# Replacing residues in a nanobody against a cytochrome c domain-containing protein

The target is a cytochrome c domain-containing protein, possibly a single domain of it.

Target sequence: MPLHERARAAEYLRTAPVIIALMGHTEDVVDQKFSVMGGSALHSDGTYYWRRDTAEYVETYGTRLPSAFMEHGGRTDWHAPSLTDEEIMDIDDFFMSLRTQG

Starting nanobody, numbered sequentially along the chain: QVQLVESGGGSVQPGGSLRLSCVVSGYTGILLASGWFRQVPGKGLEWVSGISSDTGNAYYADSVKGRFTISQDNAKNTVYLQMNSLKPEDTAMYYCAALIADDGGLIMHMYWGKGTQVTVSS

The two are predicted to dock like this:
């Protein structure tokens, strides 16, 4: 991933709304280069979902993201949308139930 | 192309039962979870039930606990919602949802079916 695209994608991943806030930190499982406070917190732009620590993997390693996501982000010029509190709350119960699976 | 196809909706009297099905196909990543949401006109989308694809653990909204049962058949890529003791307030459009991650697991996408109508009336 080109450096400029990597940085823009990482910014998008960090600034999109948080739909599930979690307090634990996560450790880099690749080469232990970072840890992220709330790294398992869930972000979304209304279409896609990702962990907070996803941005650090992208920025640190240039980790490839799915082409559909990259096209999606590029179409919005990497500007994350706002979500309403109602939009966030309606899906929250579904995702919270999934997080107890680990 | 990812497709979610619901079936099993219809009209039933209060106290009746229906079984919804949703076939999930066309994905290349990892199916993490499936579930059901519903929407009543004039209200927002409401989560009903979810099931983890790998553990089979099932979860329910308080309003349906004890009456609805979610299950899955991984060999058929199908998720089911058995709805018993149906009430007029269960009348809604029911949407199947699937959470699918890419091979790297970094980006997840929620996919939705087109919905199936459930109507509970006297």
């Amino acid at each position: 991933m080109p450096l400029h695209e990597r940085a823009r994608a990482a910014e998008y991943l960090r600034t999109a709304p948080v739909i599930i806030a979690l307090m634990g930190h996560t450790e880099d499982v690749v080469d232990q280069k970072f840890s992220v406070m709330g790294g398992s917190a869930l972000h979304s732009d209304g279409t896609y979902y990702w962990r907070r620590d996803t941005a650090e993997y992208v920025e640190t390693y240039g980790t490839r993201l799915p082409s559909a996501f990259m096209e999606h982000g590029g179409r919005t010029d990497w500007h994350a949308p706002s979500l309403t509190d109602e939009e966030i709350m309606d899906i929250d119960d579904f995702f919270m139930s999934l997080r107890t699976q680990g | 192309q990812v497709q979610l196809v619901e079936s099993g909706g219809g009209s039933v009297q209060p106290g009746g039962s229906l079984r919804l099905s949703c076939v999930v196909s066309g994905y290349t990543g990892i199916l993490l979870a499936s579930g059901w949401f519903r929407q009543v006109p004039g209200k927002g989308l409401e989560w009903v039930s979810g099931i983890s694809s790998d553990t089979g653990n099932a979860y329910y909204a308080d309003s349906v606990k004890g009456r609805f049962t979610i299950s899955q058949d991984n060999a058929k890529n199908t998720v089911y919602l058995q709805m018993n003791s149906l009430k007029p307030e269960d009348t809604a459009m029911y949407y199947c949802a699937a959470l699918i991650a890419d091979d790297g697991g970094l980006i997840m996408h929620m996919y939705w079916g087109k919905g199936t109508q459930v109507t509970v009336s006297s």

All structures and binding effects here come from computation, not experiment.

## Leucine 32 to tyrosine, isoleucine 107 to threonine

Q: Binder Leu32 has no lasting target contact, while Ile107, in the CDR3 loop, nestles against target Tyr48, Trp50, Leu65, Pro66 and Phe69. Are these replacements a good or bad idea for binding?

A: Bad idea; predicted binding drops sharply, and no reliable pose emerges. Smaller, polar threonine probably suits this hydrophobic pocket poorly, though Tyr32 may contribute.

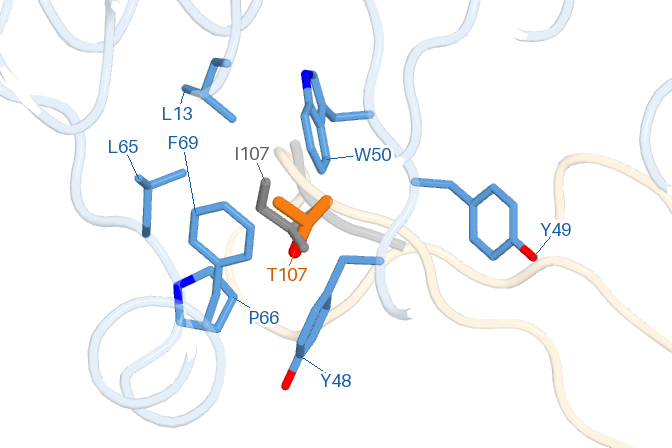
Isoleucine 107 (gray) to threonine (orange), with target residues including Tyr48, Trp50 and Phe69 in blue. Only one of the repeated predictions is pictured each time, with dashes for its possible hydrogen bonds; some don't hold up in repeat predictions, and the text doesn't count them.

## Glycine 35 to isoleucine, leucine 99 to threonine

Q: Binder Gly35 grazes target Phe94, and binder Leu99 rests on target Phe95. Would this mutant lose grip?

A: Yes, its predicted grip loosens greatly, leaving its placement uncertain. Isoleucine may crowd a tight space, or threonine may cover the aromatic ring less well than leucine.

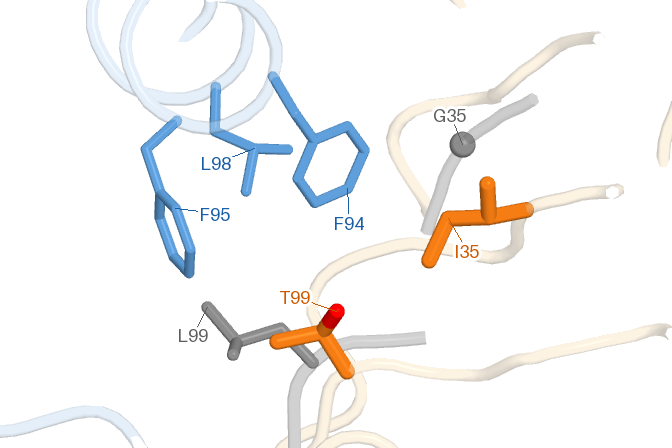
Leucine 99 to threonine and glycine 35 to isoleucine, with target Phe94, Phe95 and Leu98.

## Leucine 106 to glutamate, isoleucine 107 to phenylalanine

Q: Binder Leu106 lies against target Thr54, Thr63 and Leu65, its backbone hydrogen-bonded to Thr54. Binder Ile107 occupies the hydrophobic pocket. What are these replacements likely to do to binding?

A: Likely diminish it severely, with no dependable complex predicted. Burying glutamate's charge could be costly, and phenylalanine may overfill the pocket.

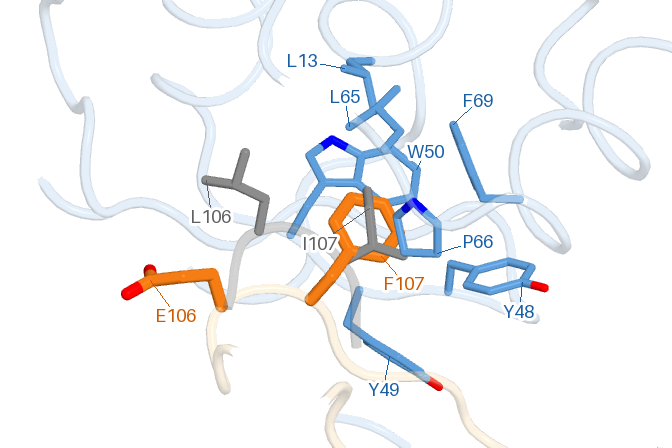
Isoleucine 107 to phenylalanine and leucine 106 to glutamate, with target Trp50, Leu65, Phe69 and their neighbors.

## Isoleucine 107 to methionine, methionine 110 to valine

Q: Binder Ile107 sits in the pocket, and Met110 touches target Tyr49, Phe94 and Phe95. Is this mutant worse at binding than the parent sequence?

A: Yes, it is predicted to be far worse, and its pose is unresolved. Both replacements are hydrophobic, which suggests that shape and reach also matter at one or both sites.

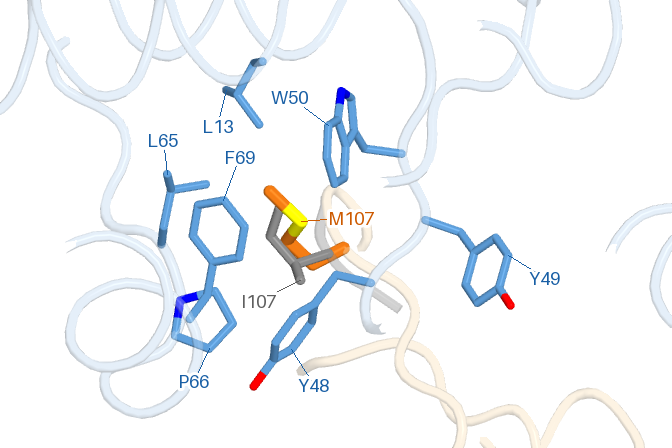
Isoleucine 107 to methionine, near target Tyr48, Trp50 and Phe69.

## Leucine 99 to glycine, aspartate 102 to serine

Q: Binder Leu99 meets target Phe95, and binder Asp102 meets target Pro66. Would this mutant be preferred over the parent sequence?

A: No, the parent is predicted to bind far better. The mutant finds no convincing position. Losing leucine's whole side chain plausibly leaves a gap, although serine's effect cannot be separated out.

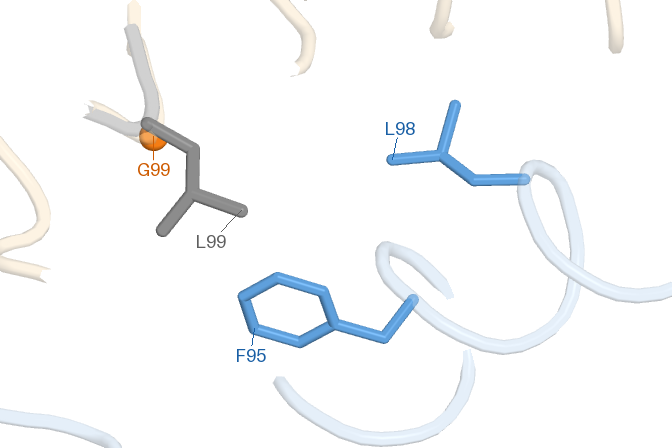
Leucine 99 to glycine, with target Phe95 and Leu98.

## Serine 34 to alanine, methionine 108 to threonine

Q: Binder Ser34 brushes target Phe94. Binder Met108 lies along target Tyr49, their backbones joined by a hydrogen bond. Good idea or bad idea to make these replacements?

A: Bad idea; computed affinity falls steeply, without a trustworthy pose. Short, polar threonine may lose methionine's packing, but alanine could share the blame.

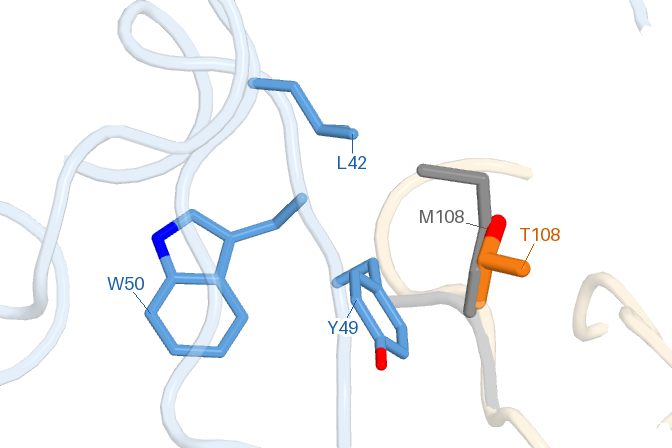
Methionine 108 to threonine, with target Leu42, Tyr49 and Trp50.

## Leucine 106 to methionine, isoleucine 107 to asparagine

Q: Binder Leu106 contacts target Thr54, Thr63 and Leu65, beside the pocket holding binder Ile107. If this mutant were made, would it lose grip?

A: Yes, its modelled grip is much looser, and its contacts are too uncertain to read. Asparagine's amide needs hydrogen-bond partners that this greasy pocket probably lacks, though methionine is not tested alone.

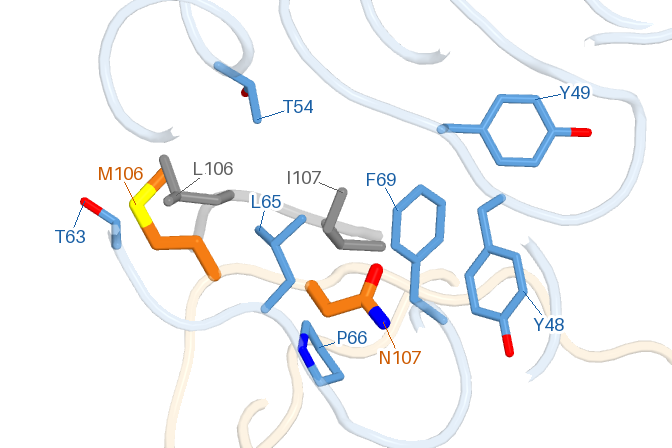
Leucine 106 to methionine and isoleucine 107 to asparagine, laid onto the parent's pose near target Tyr48, Thr54 and Leu65.

## Tyrosine 59 to aspartate, methionine 108 to leucine

Q: Binder Tyr59 touches target Ser97 and hydrogen-bonds to target Thr100, while binder Met108 pairs with target Tyr49. What is likely to happen to binding?

A: It is predicted to diminish. Leu108 keeps both the backbone bond and the packing. Asp59 still touches Ser97 but loses the Thr100 bond, and binder Leu106 loses its bond to target Thr54. Those missing bonds may explain the decline.

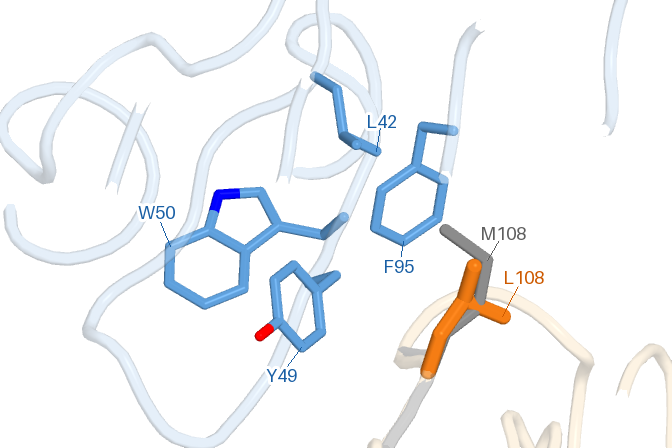
Methionine 108 to leucine, with target Leu42, Tyr49, Trp50 and Phe95.

## Glycine 35 to leucine, methionine 108 to threonine

Q: Binder Gly35 only just reaches target Phe94, and binder Met108 runs alongside target Tyr49. Does this mutant bind worse than the parent sequence?

A: Yes, far worse by prediction, with no settled pose. Bulk at 35 and threonine at 108 have each appeared in another poor mutant, so either could be responsible.

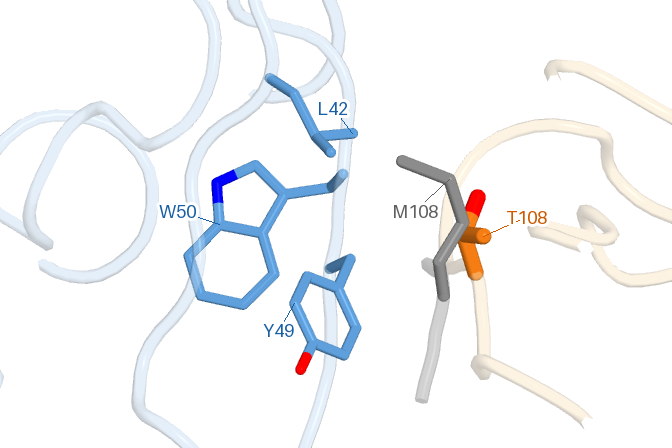
Methionine 108 to threonine, beside target Leu42, Tyr49 and Trp50.

## Aspartate 103 to glutamate

Q: Binder Asp103, in CDR3, makes no consistent target contact. Would glutamate be preferred here?

A: Yes, the mutant is predicted to bind better and becomes the parent sequence. Glu103 has no stable contact either. Binder Trp112 gains contact with target Ile91, while binder Met110 loses target Tyr49. The loop may shift, but the contacts do not clearly explain the gain.

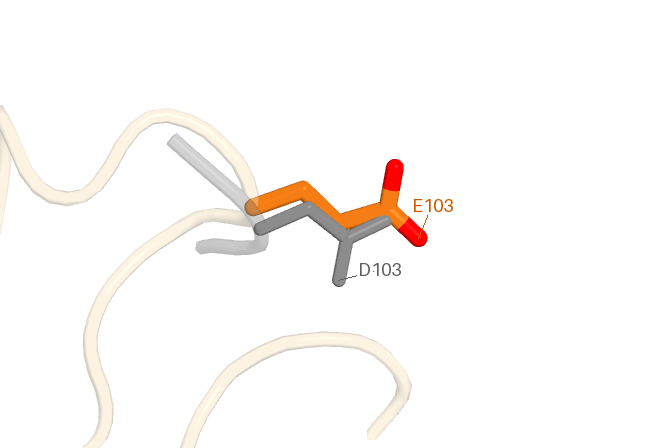
Aspartate 103 to glutamate, with no target residue close enough to draw.

## Leucine 106 to phenylalanine, isoleucine 107 to leucine

Q: Binder Leu106 now touches target Thr54, Tyr57, Thr63 and Leu65, with its backbone bond to Thr54, and binder Ile107 fills the pocket. Is this pair a good or bad idea?

A: Bad idea; predicted binding drops a long way. Neither new residue packs against Leu65, and the Thr54 bond disappears. Binder Phe37 and Trp112 also lose target Ile91, suggesting that a poorer fit here disturbs the wider interface.

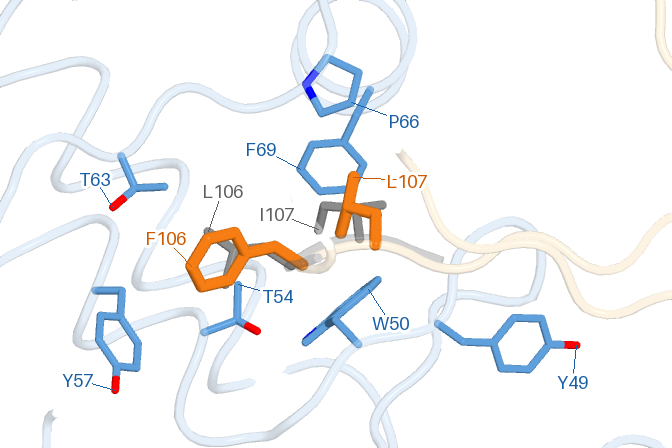
Isoleucine 107 to leucine and leucine 106 to phenylalanine, near target Trp50, Thr54, Tyr57 and Phe69.

## Alanine 33 to valine, histidine 109 to glutamate

Q: Binder Ala33 contacts target Phe94 and Leu98. Binder His109 leans on target Thr47 and Tyr48, hydrogen-bonding to the Thr47 backbone. Would this mutant lose grip?

A: No, its predicted grip tightens, and both replacements join the parent sequence. Val33 keeps only Phe94, and Glu109 only Tyr48. Binder Ala97 gains target Phe94, while binder Trp47 and Trp112 lose target Ser97 and Ile91, respectively. These changes offer no clear reason for the improvement.

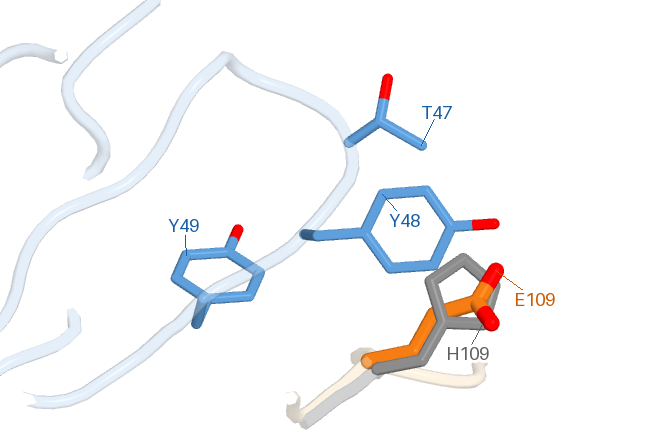
Histidine 109 to glutamate, with target Thr47, Tyr48 and Tyr49.

## Valine 33 to glycine, leucine 106 to asparagine

Q: Binder Val33 touches target Phe94. Binder Leu106 covers target Thr54, Tyr57, Thr63 and Leu65 and bonds to Thr54. What are these replacements likely to do to binding?

A: Enhance it, the prediction says, so both are carried forward. Gly33 merely skims target Phe94 and Leu98, and Asn106 retains only Leu65. However, binder Trp47 and Trp112 regain target Ser97 and Ile91, so the pair may let the framework sit more snugly.

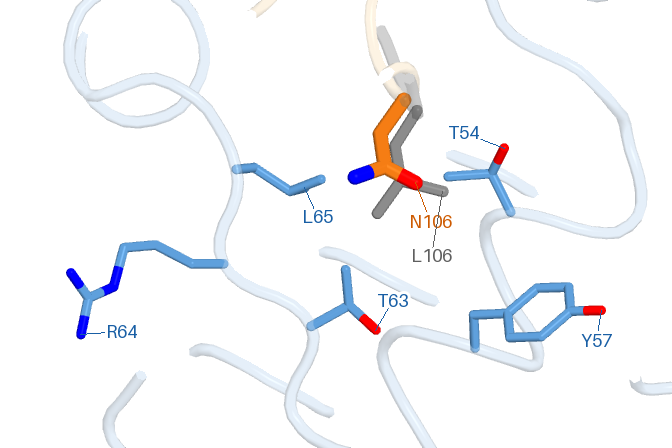
Leucine 106 to asparagine, near target Thr54, Tyr57, Thr63 and Leu65.

## Threonine 55 to serine, glycine 105 to leucine

Q: Binder Thr55 lightly touches target Thr100, and binder Gly105 has no regular partner. Is this mutant worse at binding than the parent sequence?

A: Yes, it is computed to be worse. Neither new residue holds a target contact, so the cause is unclear. Glycine's flexibility may help CDR3 bend into place.

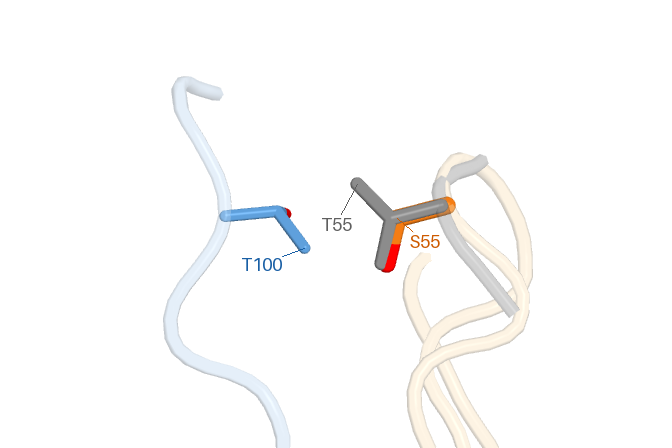
Threonine 55 to serine, with target Thr100.

## Asparagine 106 to serine, methionine 110 to tyrosine

Q: Binder Asn106 contacts target Leu65, and binder Met110 spans target Tyr49, Phe94 and Phe95. Would this mutant be preferred for engaging the target?

A: No, the parent sequence is expected to bind better. Ser106 makes only glancing contacts. Tyr110 keeps methionine's partners and adds target Ile91, which binder Trp112 loses. The larger ring may displace Trp112, or serine may pack too loosely.

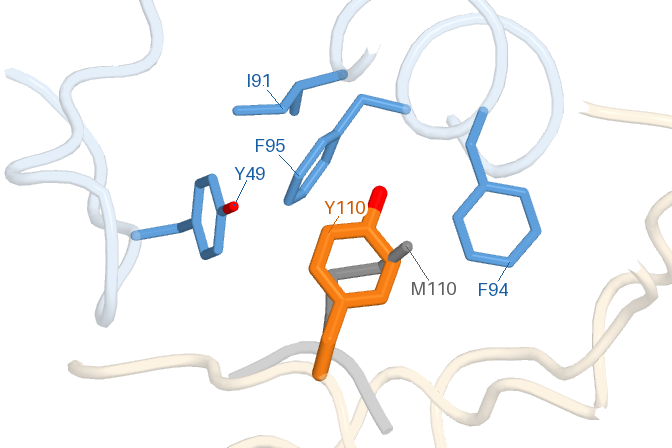
Methionine 110 to tyrosine, with target Tyr49, Ile91, Phe94 and Phe95.

## Isoleucine 107 to leucine

Q: Binder Ile107 still sits among target Tyr48, Trp50, Leu65, Pro66 and Phe69. Its isomer leucine: good idea or bad idea?

A: Bad idea; predicted binding drops sharply. Leu107 loses Tyr48 while keeping the other partners. Since this lone replacement preserves size and hydrophobicity, the pocket appears sensitive to where the side chain branches.

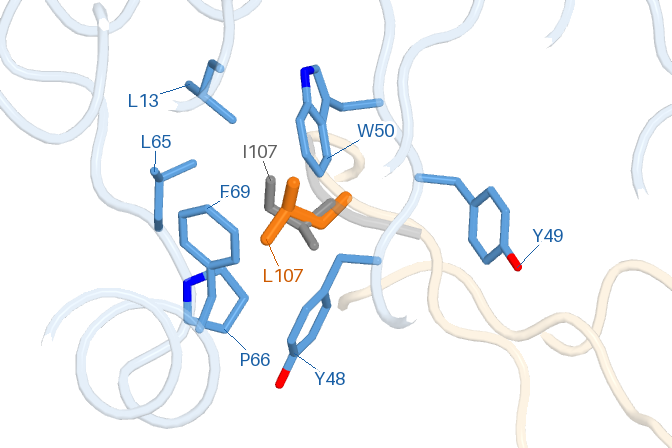
Isoleucine 107 to leucine, near target Tyr48, Trp50, Leu65, Pro66 and Phe69.

## The resulting design

The best design carries alanine 33 to glycine, aspartate 103 to glutamate, leucine 106 to asparagine and histidine 109 to glutamate. It is predicted to bind far better than the start, with moderate confidence in its modelled interface.

Final sequence: QVQLVESGGGSVQPGGSLRLSCVVSGYTGILLGSGWFRQVPGKGLEWVSGISSDTGNAYYADSVKGRFTISQDNAKNTVYLQMNSLKPEDTAMYYCAALIADEGGNIMEMYWGKGTQVTVSS

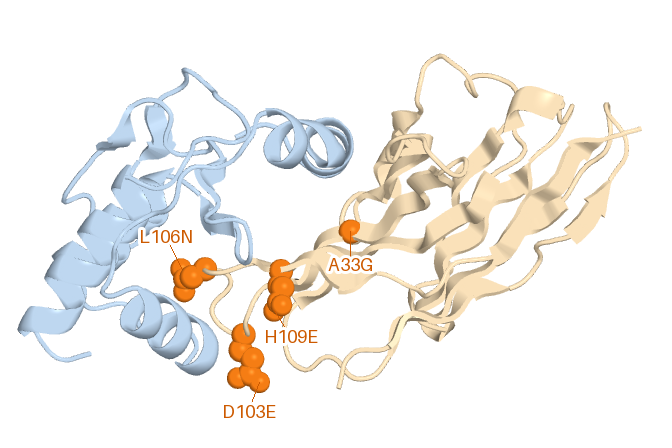
The final complex, with the target pale blue, the binder pale orange and side chains that differ from the start as orange spheres.

## What this target wants from a binder

The predictions most clearly favor isoleucine at binder position 107, in the pocket formed by target Tyr48, Trp50, Leu65, Pro66 and Phe69. Every mutant that replaces it fares far worse, even with leucine alone.

Paired replacements suggest, less firmly, keeping long hydrophobic side chains nearby: binder Met108 along target Tyr49, with its backbone bond, binder Leu99 on target Phe95, and binder Met110 among the target's aromatic rings. The aromatic binder residues Phe37, Trp47, Tyr59 and Trp112 cover the target's helical surface from Ile91 to Ser97.

The predictions leave room for change at binder positions 33, 103, 106 and 109, even when direct contacts are lost. They disfavor mutants with bulk at 35, short side chains at 99, threonine at 108, or valine or tyrosine at 110, although each of these is seen only alongside another replacement.